The target was a thioesterase from Gammaproteobacteria.

Target sequence: MDAFGHVNNVAYFRYFETARIALFEKADFADREAASGIGPILAATDCRFRIPLTYPDTVTVASWIEEVQEEQFTMGHAVFSHAHGRVAAEGFGRIVAYDYGRRCKSRLDTELRQRLLKLGRAD

Starting binder sequence: QSKTRRVYLYLARITLKNGEIISEKPRDEVEIIVNPDGSVERIRKRSTISKEELKKIEKEVAKLL

A model of the two together, with the target as the first chain:
């Protein structure tokens, strides 16, 4: 929060992270990371700011899967402000499969990739 | 069809108070179709958000898709 009661720009990335963690729980990333030593790491993210948020507010972060590849996937985010009735910010995330033991990029676990494809499909 | 898109939206609700995140994080799911004219049709909803608020969210998010 800045001195004028506006939400600091960095907080929007925390909102993206909160929404992304919820999706990761649905895809059961923790189970696959424990089994393989390979887990997600945020490789790139951005945010376009449209409306300065103020508190108190309630926001809904909409998230969707953009693309799933062999070693990574991408996500879109939108932060809708209920106080303003509009999207206040939009974002992007590129998540890579990372082998923490070897400290390098890795292929998405086959089972995890299938779960991501299922979560991203409309039919 | 290239003009009609079906998208799954995963919704997370976050309460903003005193710079803190106070999160009640329902993992709502909404499936929508975005038509070429920009209109949105909701196919499926598992959401705690009111129908009126959800309509606004879907319409605004569809502009980004």
């Amino acid at each position: 929060m800045d001195a004028f009661g506006h939400v600091n720009n960095v907080a929007y990335f925390r909102y993206f992270e909160t929404a992304r963690i919820a999706l990761f729980e649905k895809a059961d990333f923790a189970d696959r990371e424990a089994a393989s030593g390979i887990g997600p790491i945020l490789a790139a993210t951005d945010c376009r700011f449209r409306i300065p948020l103020t508190y108190p507010d309630t926001v809904t972060v909409a998230s969707w899967i953009e693309e799933v590849q062999e070693e990574q996937f991408t996500m879109g985010h939108a932060v809708f402000s209920h106080a303003h009735g509009r999207v206040a910010a939009e974002g992007f995330g590129r998540i890579v499969a990372y082998d923490y033991g070897r400290r390098c990029k890795s292929r998405l676990d086959t089972e995890l990739r299938q779960r991501l494809l299922k979560l991203g499909r409309a039919d | 069809q290239s003009k009609t898109r079906r998208v799954y939206l995963y919704l997370a609700r976050i309460t903003l108070k005193n710079g803190e995140i106070i999160s009640e994080k329902p993992r709502d799911e909404v499936e929508i179709i975005v038509n070429p004219d920009g209109s949105v049709e909701r196919i499926r909803k598992r959401s705690t958000i009111s129908k009126e608020e959800l309509k606004k969210i879907e319409k605004e998010v569809a502009k980004l898709l």

Every structure and binding outcome described here was predicted by computation, and none was measured.

## Design 1: Arg27Val

The binder bearing Arg27Val was predicted to engage the target more tightly than the starting design did. Arg27, in a binder loop, had formed a salt bridge with target Glu25, whereas valine rested against target Ala22. A compact nonpolar group apparently suited this helix surface better than a long, flexible charged one, although contacts elsewhere also changed. The mutation was kept.

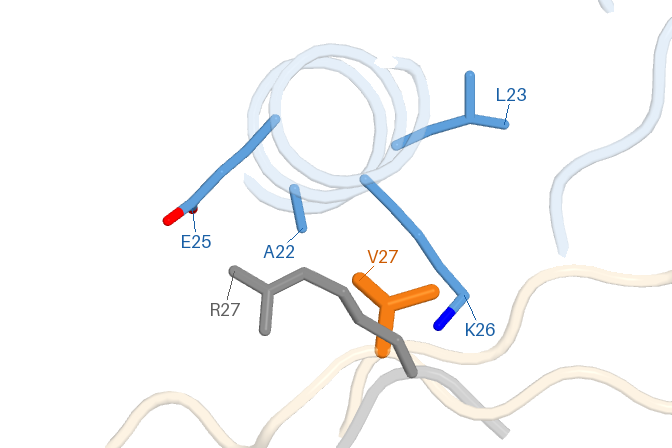
Arg27Val beside target Ala22, Leu23, Glu25 and Lys26, with the old side chain gray, the new one orange and target residues blue. Here and below, any dashes link polar atoms that lie close in one sampled model; the text follows the consensus of the predictions, so the two can differ.

## Design 2: Tyr10Leu and Arg13Phe

On this prediction, Tyr10Leu with Arg13Phe would weaken binding relative to the best design so far. In the binder's first strand, Tyr10 had touched target Leu23 and shared a backbone hydrogen bond with target Ser63. The binder shifted, and leucine bonded to the backbone of target Val61 instead, while position 13 still met target Thr58. Losing the aromatic ring may have mattered, but neither mutation was tested alone, and both were dropped.

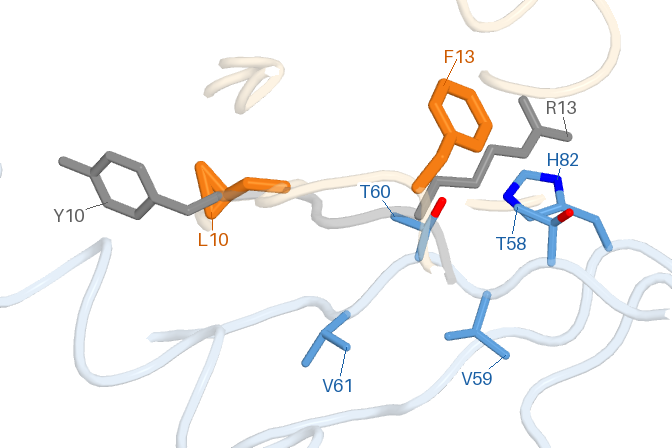
Tyr10Leu and Arg13Phe near target Thr58 to Val61, with the old binder overlaid on the new pose.

## Design 3: Gly19Val

Gly19Val gave what was likely a far poorer binder than the best design so far. Gly19, in a binder loop, had only grazed target Tyr55, and the variant could not be placed reliably on the target. Glycine permits backbone angles that branched valine resists, so the loop may have needed that freedom. Glycine was retained.

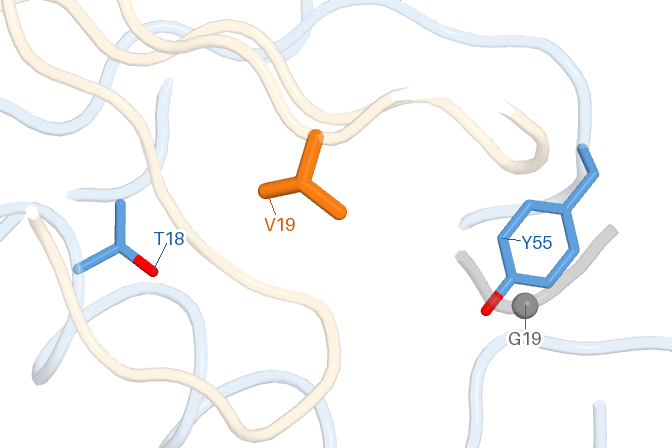
Gly19Val laid onto the earlier pose, near target Thr18 and Tyr55.

## Design 4: Arg5Lys

With Arg5Lys, the binder was expected to hold the target about as tightly as the best design so far. Arg5, early in the binder's first strand, had leaned on target Ala122, which lysine only brushed. The positive charge was preserved, and the fuller contact seemed dispensable. The mutation was not kept.

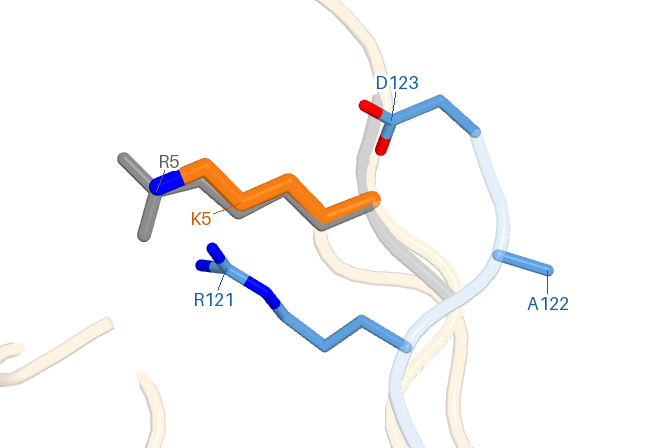
Arg5Lys beside target Arg121, Ala122 and Asp123.

## Design 5: Glu24Gln

As modelled, Glu24Gln would leave binding essentially unchanged. From the binder's second strand, both glutamate and glutamine lay against target Thr18. The two are similar in size, so this contact evidently did not require a negative charge. Glutamate stayed.

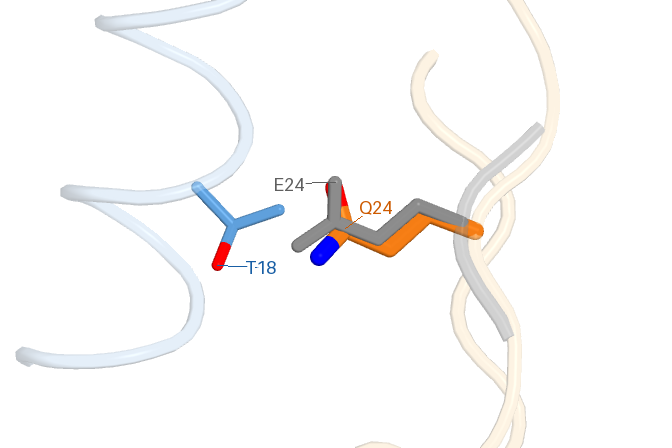
Glu24Gln beside target Thr18.

## Design 6: Leu9Val and Glu24Lys

Leu9Val with Glu24Lys yielded a binder predicted to be poorer than the best design so far. In the binder's first strand, Leu9 had reached target Trp64, but the shorter valine met target Ala62 instead. Binder Lys24 kept only a faint contact with target Thr18. Reduced packing at either site could have been responsible, and both mutations were discarded.

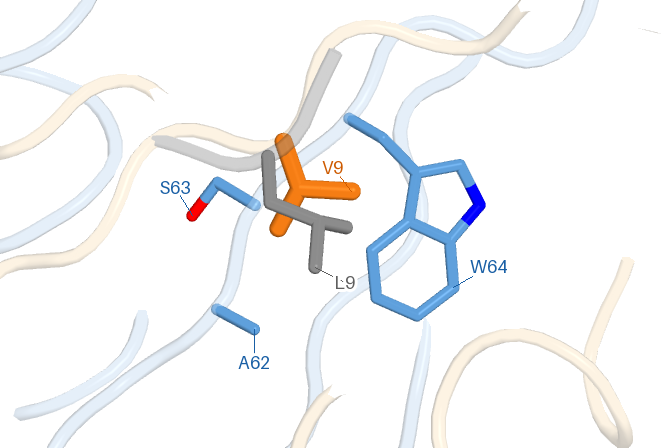
Leu9Val beside target Ala62, Ser63 and Trp64.

## Design 7: Leu64Trp

The binder carrying Leu64Trp was computed to engage the target about as tightly as the best design so far. Leu64, near the end of the binder's helix, had contacted target Val87 and Glu90, and tryptophan added target Arg50. However, binder Val61 lost its contact with target Trp64, perhaps offsetting the larger ring's reach. Leucine was retained.

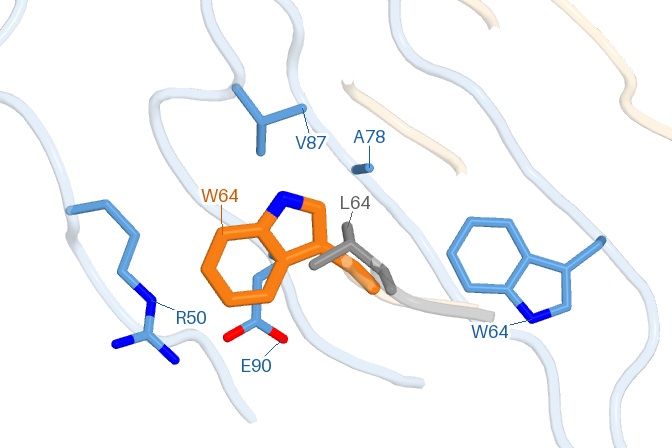
Leu64Trp among target Arg50, Trp64, Val87 and Glu90.

## Design 8: Glu24Ala and Glu53Gln

According to the prediction, Glu24Ala with Glu53Gln would make binding weaker. Glu53, in the binder's helix, had formed a hydrogen bond with target His82, whereas glutamine touched the ring without bonding. Binder Ala24 scarcely reached target Thr18. A neutral amide is generally a weaker acceptor than a carboxylate, but that effect could not be separated from the lost packing. Neither mutation was kept.

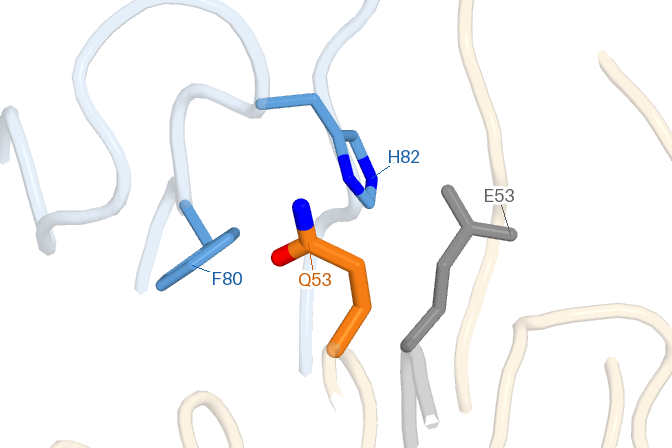
Glu53Gln beside target Phe80 and His82.

## Design 9: Ile14Ala and Leu65Phe

Ile14Ala with Leu65Phe left the binder likely on par with the best design so far. Binder Ile14, in the first strand, had nestled against target Tyr15 and Thr18 and bonded to the backbone of target Val59; alanine made only glancing contacts. At the binder's end, Phe65 met target Trp64 as leucine had. The binder shifted and gained contacts, including a salt bridge from its Arg5 to target Glu66, which may have compensated. The pair was set aside.

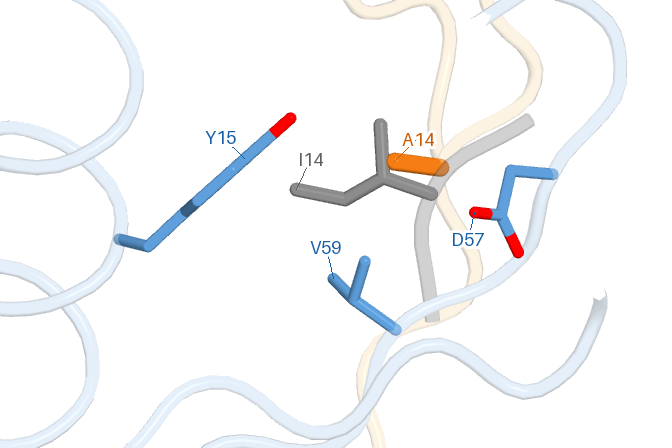
Ile14Ala near target Tyr15, Asp57 and Val59, with the old binder overlaid on the new pose.

## Design 10: Ala12Tyr

The Ala12Tyr binder was predicted to hold the target about as firmly as the best design so far. Ala12, in the binder's first strand, had touched target Ala19 and paired with the backbone of target Val61. Tyrosine lay against target Thr18 and Val61, and the backbone bond moved to target Val59. The ring was apparently accommodated by rearrangement, without net benefit, and alanine stayed.

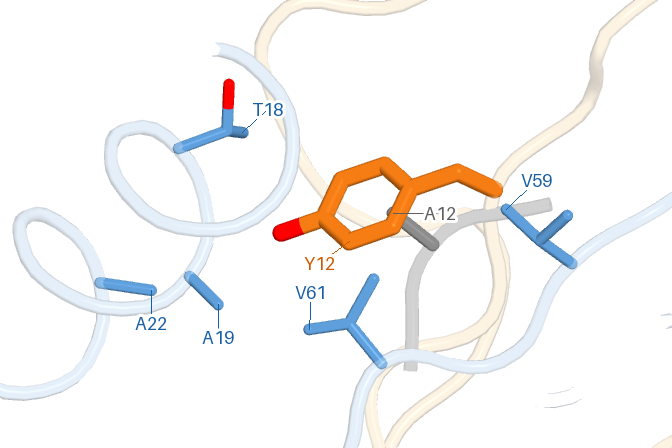
Ala12Tyr near target Thr18, Ala19, Val59 and Val61, with the old binder overlaid on the new pose.

## Design 11: Lys51Glu

On this prediction, Lys51Glu would make binding stronger. Neither residue at this position in the binder's helix made a lasting target contact, so local contacts did not explain the result. Elsewhere, binder Arg5 gained a salt bridge with target Glu66, and binder Tyr10 regained contact with target Lys26 and Leu119. The charge reversal presumably acted indirectly, and it was carried forward.

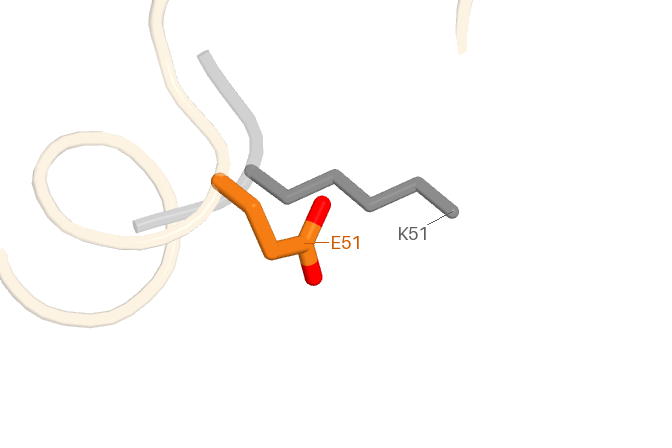
Lys51Glu, with no target residue near enough to be drawn.

## Design 12: Tyr8Lys and Ile49Leu

Tyr8Lys with Ile49Leu produced a binder expected to be better than the best design so far. Tyr8, in the binder's first strand, had rested on target Leu119, which lysine merely skimmed. In a binder loop, Leu49 lightly touched target Thr60, as isoleucine had, and also target His82. Binder Tyr10 gained a hydrogen bond to the backbone of target Leu119, possibly because the neighboring ring was gone. Neither mutation could be credited alone, and both were kept.

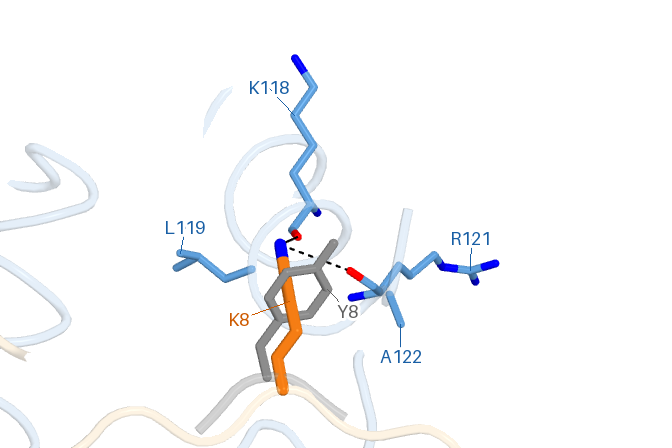
Tyr8Lys beside target Lys118, Leu119, Arg121 and Ala122.

## Design 13: Lys17Asp

The binder bearing Lys17Asp was modelled as engaging the target about as tightly as the best design so far. At the end of the binder's first strand, both residues only grazed target Tyr55, suggesting that charge mattered little there. Farther away, target Arg121 gained a salt bridge with binder Glu31 but also approached the like charges of binder Arg6 and Arg44. Lysine was retained.

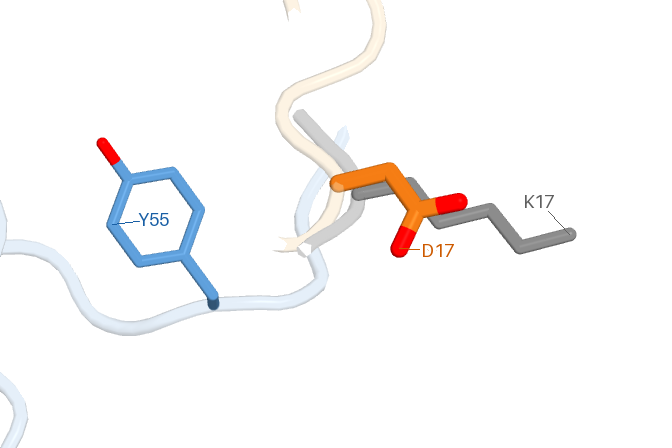
Lys17Asp beside target Tyr55.

## Design 14: Leu49Asn

As computed, Leu49Asn would weaken binding. Binder Leu49 had brushed target Thr60 and His82, whereas asparagine made no consistent contact, and the hydrogen bond from binder Glu53 to target His82 disappeared. That bond had formed with either isoleucine or leucine in this loop, so a nonpolar neighbor may have supported it. Leucine stayed.

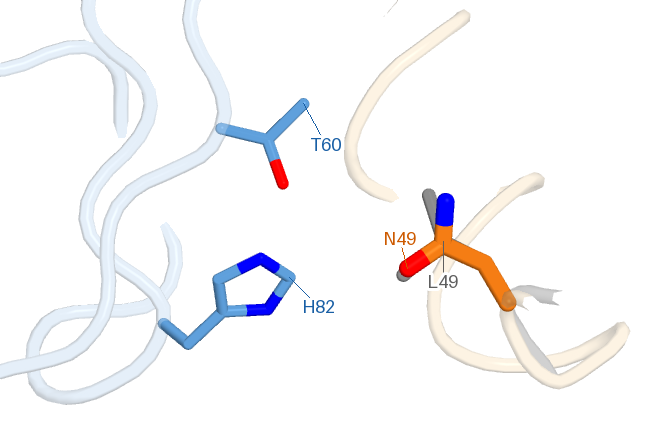
Leu49Asn beside target Thr60 and His82.

## Design 15: Ser23Asp and Pro36Gly

Ser23Asp with Pro36Gly made what was likely a poorer binder than the best design so far. In the binder's second strand, aspartate lost serine's marginal contact with target Thr18, while binder loop position 36 had no regular target contact before or after. The contacts explained little. Aspartate is a poor strand former and glycine loosens loops, so either might have unsettled the fold. Both were dropped.

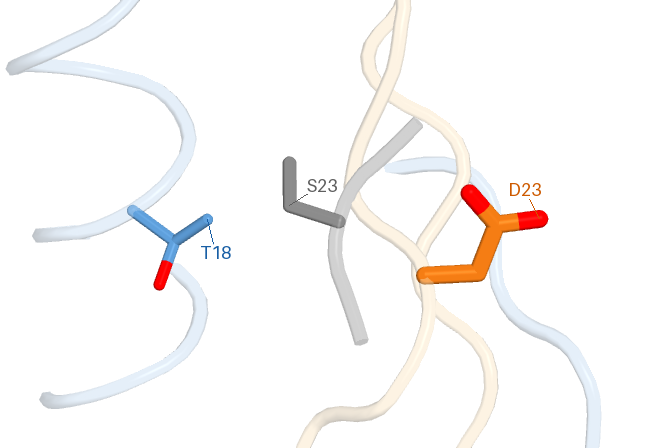
Ser23Asp beside target Thr18.

## Design 16: Ile57His

With Ile57His, the binder was predicted to engage the target far less tightly than the best design so far. From the binder's helix, histidine still met target Thr60 and Phe80, as isoleucine had. However, binder Glu53 lost its hydrogen bond to target His82, and binder Val61 parted from target Trp64. The flat, polar ring probably seated the helix poorly on this largely nonpolar surface. The mutation was rejected.

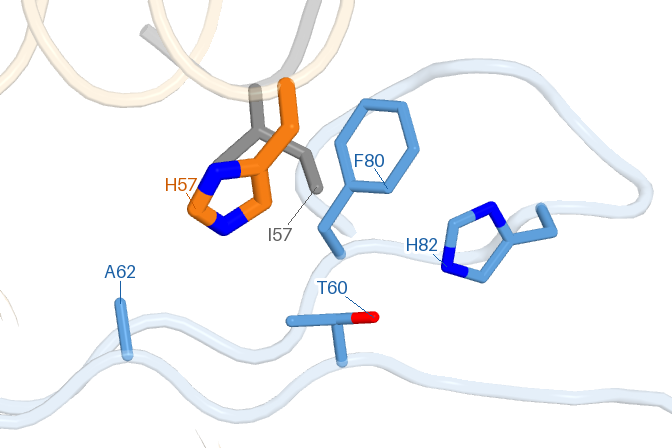
Ile57His among target Thr60, Ala62, Phe80 and His82.

## Design 17: Ala12Phe

By this prediction, Ala12Phe would make binding no different from that of the best design so far. Phenylalanine preserved alanine's contact with target Ala19 and its backbone bond to target Val61, and added contacts with target Thr18 and Ala22. As with tyrosine, extra bulk in this part of the binder's first strand seemed tolerated but unrewarded. Alanine was retained.

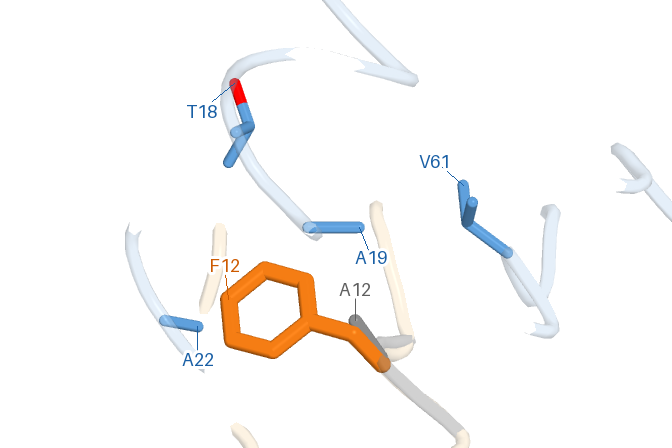
Ala12Phe beside target Thr18, Ala19, Ala22 and Val61.

## What the predictions favored

Design 12 was the best overall. It combined Tyr8Lys, Arg27Val, Ile49Leu and Lys51Glu, and was predicted to bind far better than the starting design, with a confidently modelled interface.

Final binder sequence: QSKTRRVKLYLARITLKNGEIISEKPVDEVEIIVNPDGSVERIRKRSTLSEEELKKIEKEVAKLL

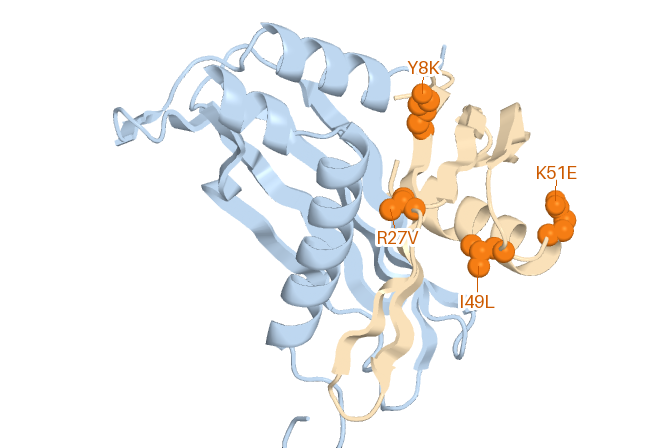
The final complex, with the target pale blue, the binder pale orange and side chains that differ from the start as orange spheres.

The predictions favored a binder strand paired with a target strand, through backbone hydrogen bonds from binder positions 10, 12, 14 and 16 to target Ser63, Val61, Val59 and Asp57, respectively. Large, mostly nonpolar side chains flanked this pairing: binder Leu9 on target Trp64, binder Tyr10 on target Leu23, Lys26 and Leu119, and binder Ile14 and Leu16 on target Tyr15. Binder position 12 accepted either alanine or an aromatic ring.

The binder's helix supplied a second surface. Here the predictions favored aliphatic Ile57 against target Thr60 and Phe80, and binder Glu53 bonded to target His82, with a nonpolar residue nearby at binder position 49. They also preferred valine at binder position 27, facing target Ala22, and glutamate at binder position 51, outside the interface.

The clearest binder mutations to avoid were Gly19Val and Ile57His, followed by Leu49Asn. Shortening Leu9, replacing Tyr10, neutralizing Glu53 and altering Ser23 or Pro36 in the binder were also suspect, although each was tested only alongside another mutation. Adding aromatic bulk at binder position 12 or 64 brought new contacts but no predicted gain in binding.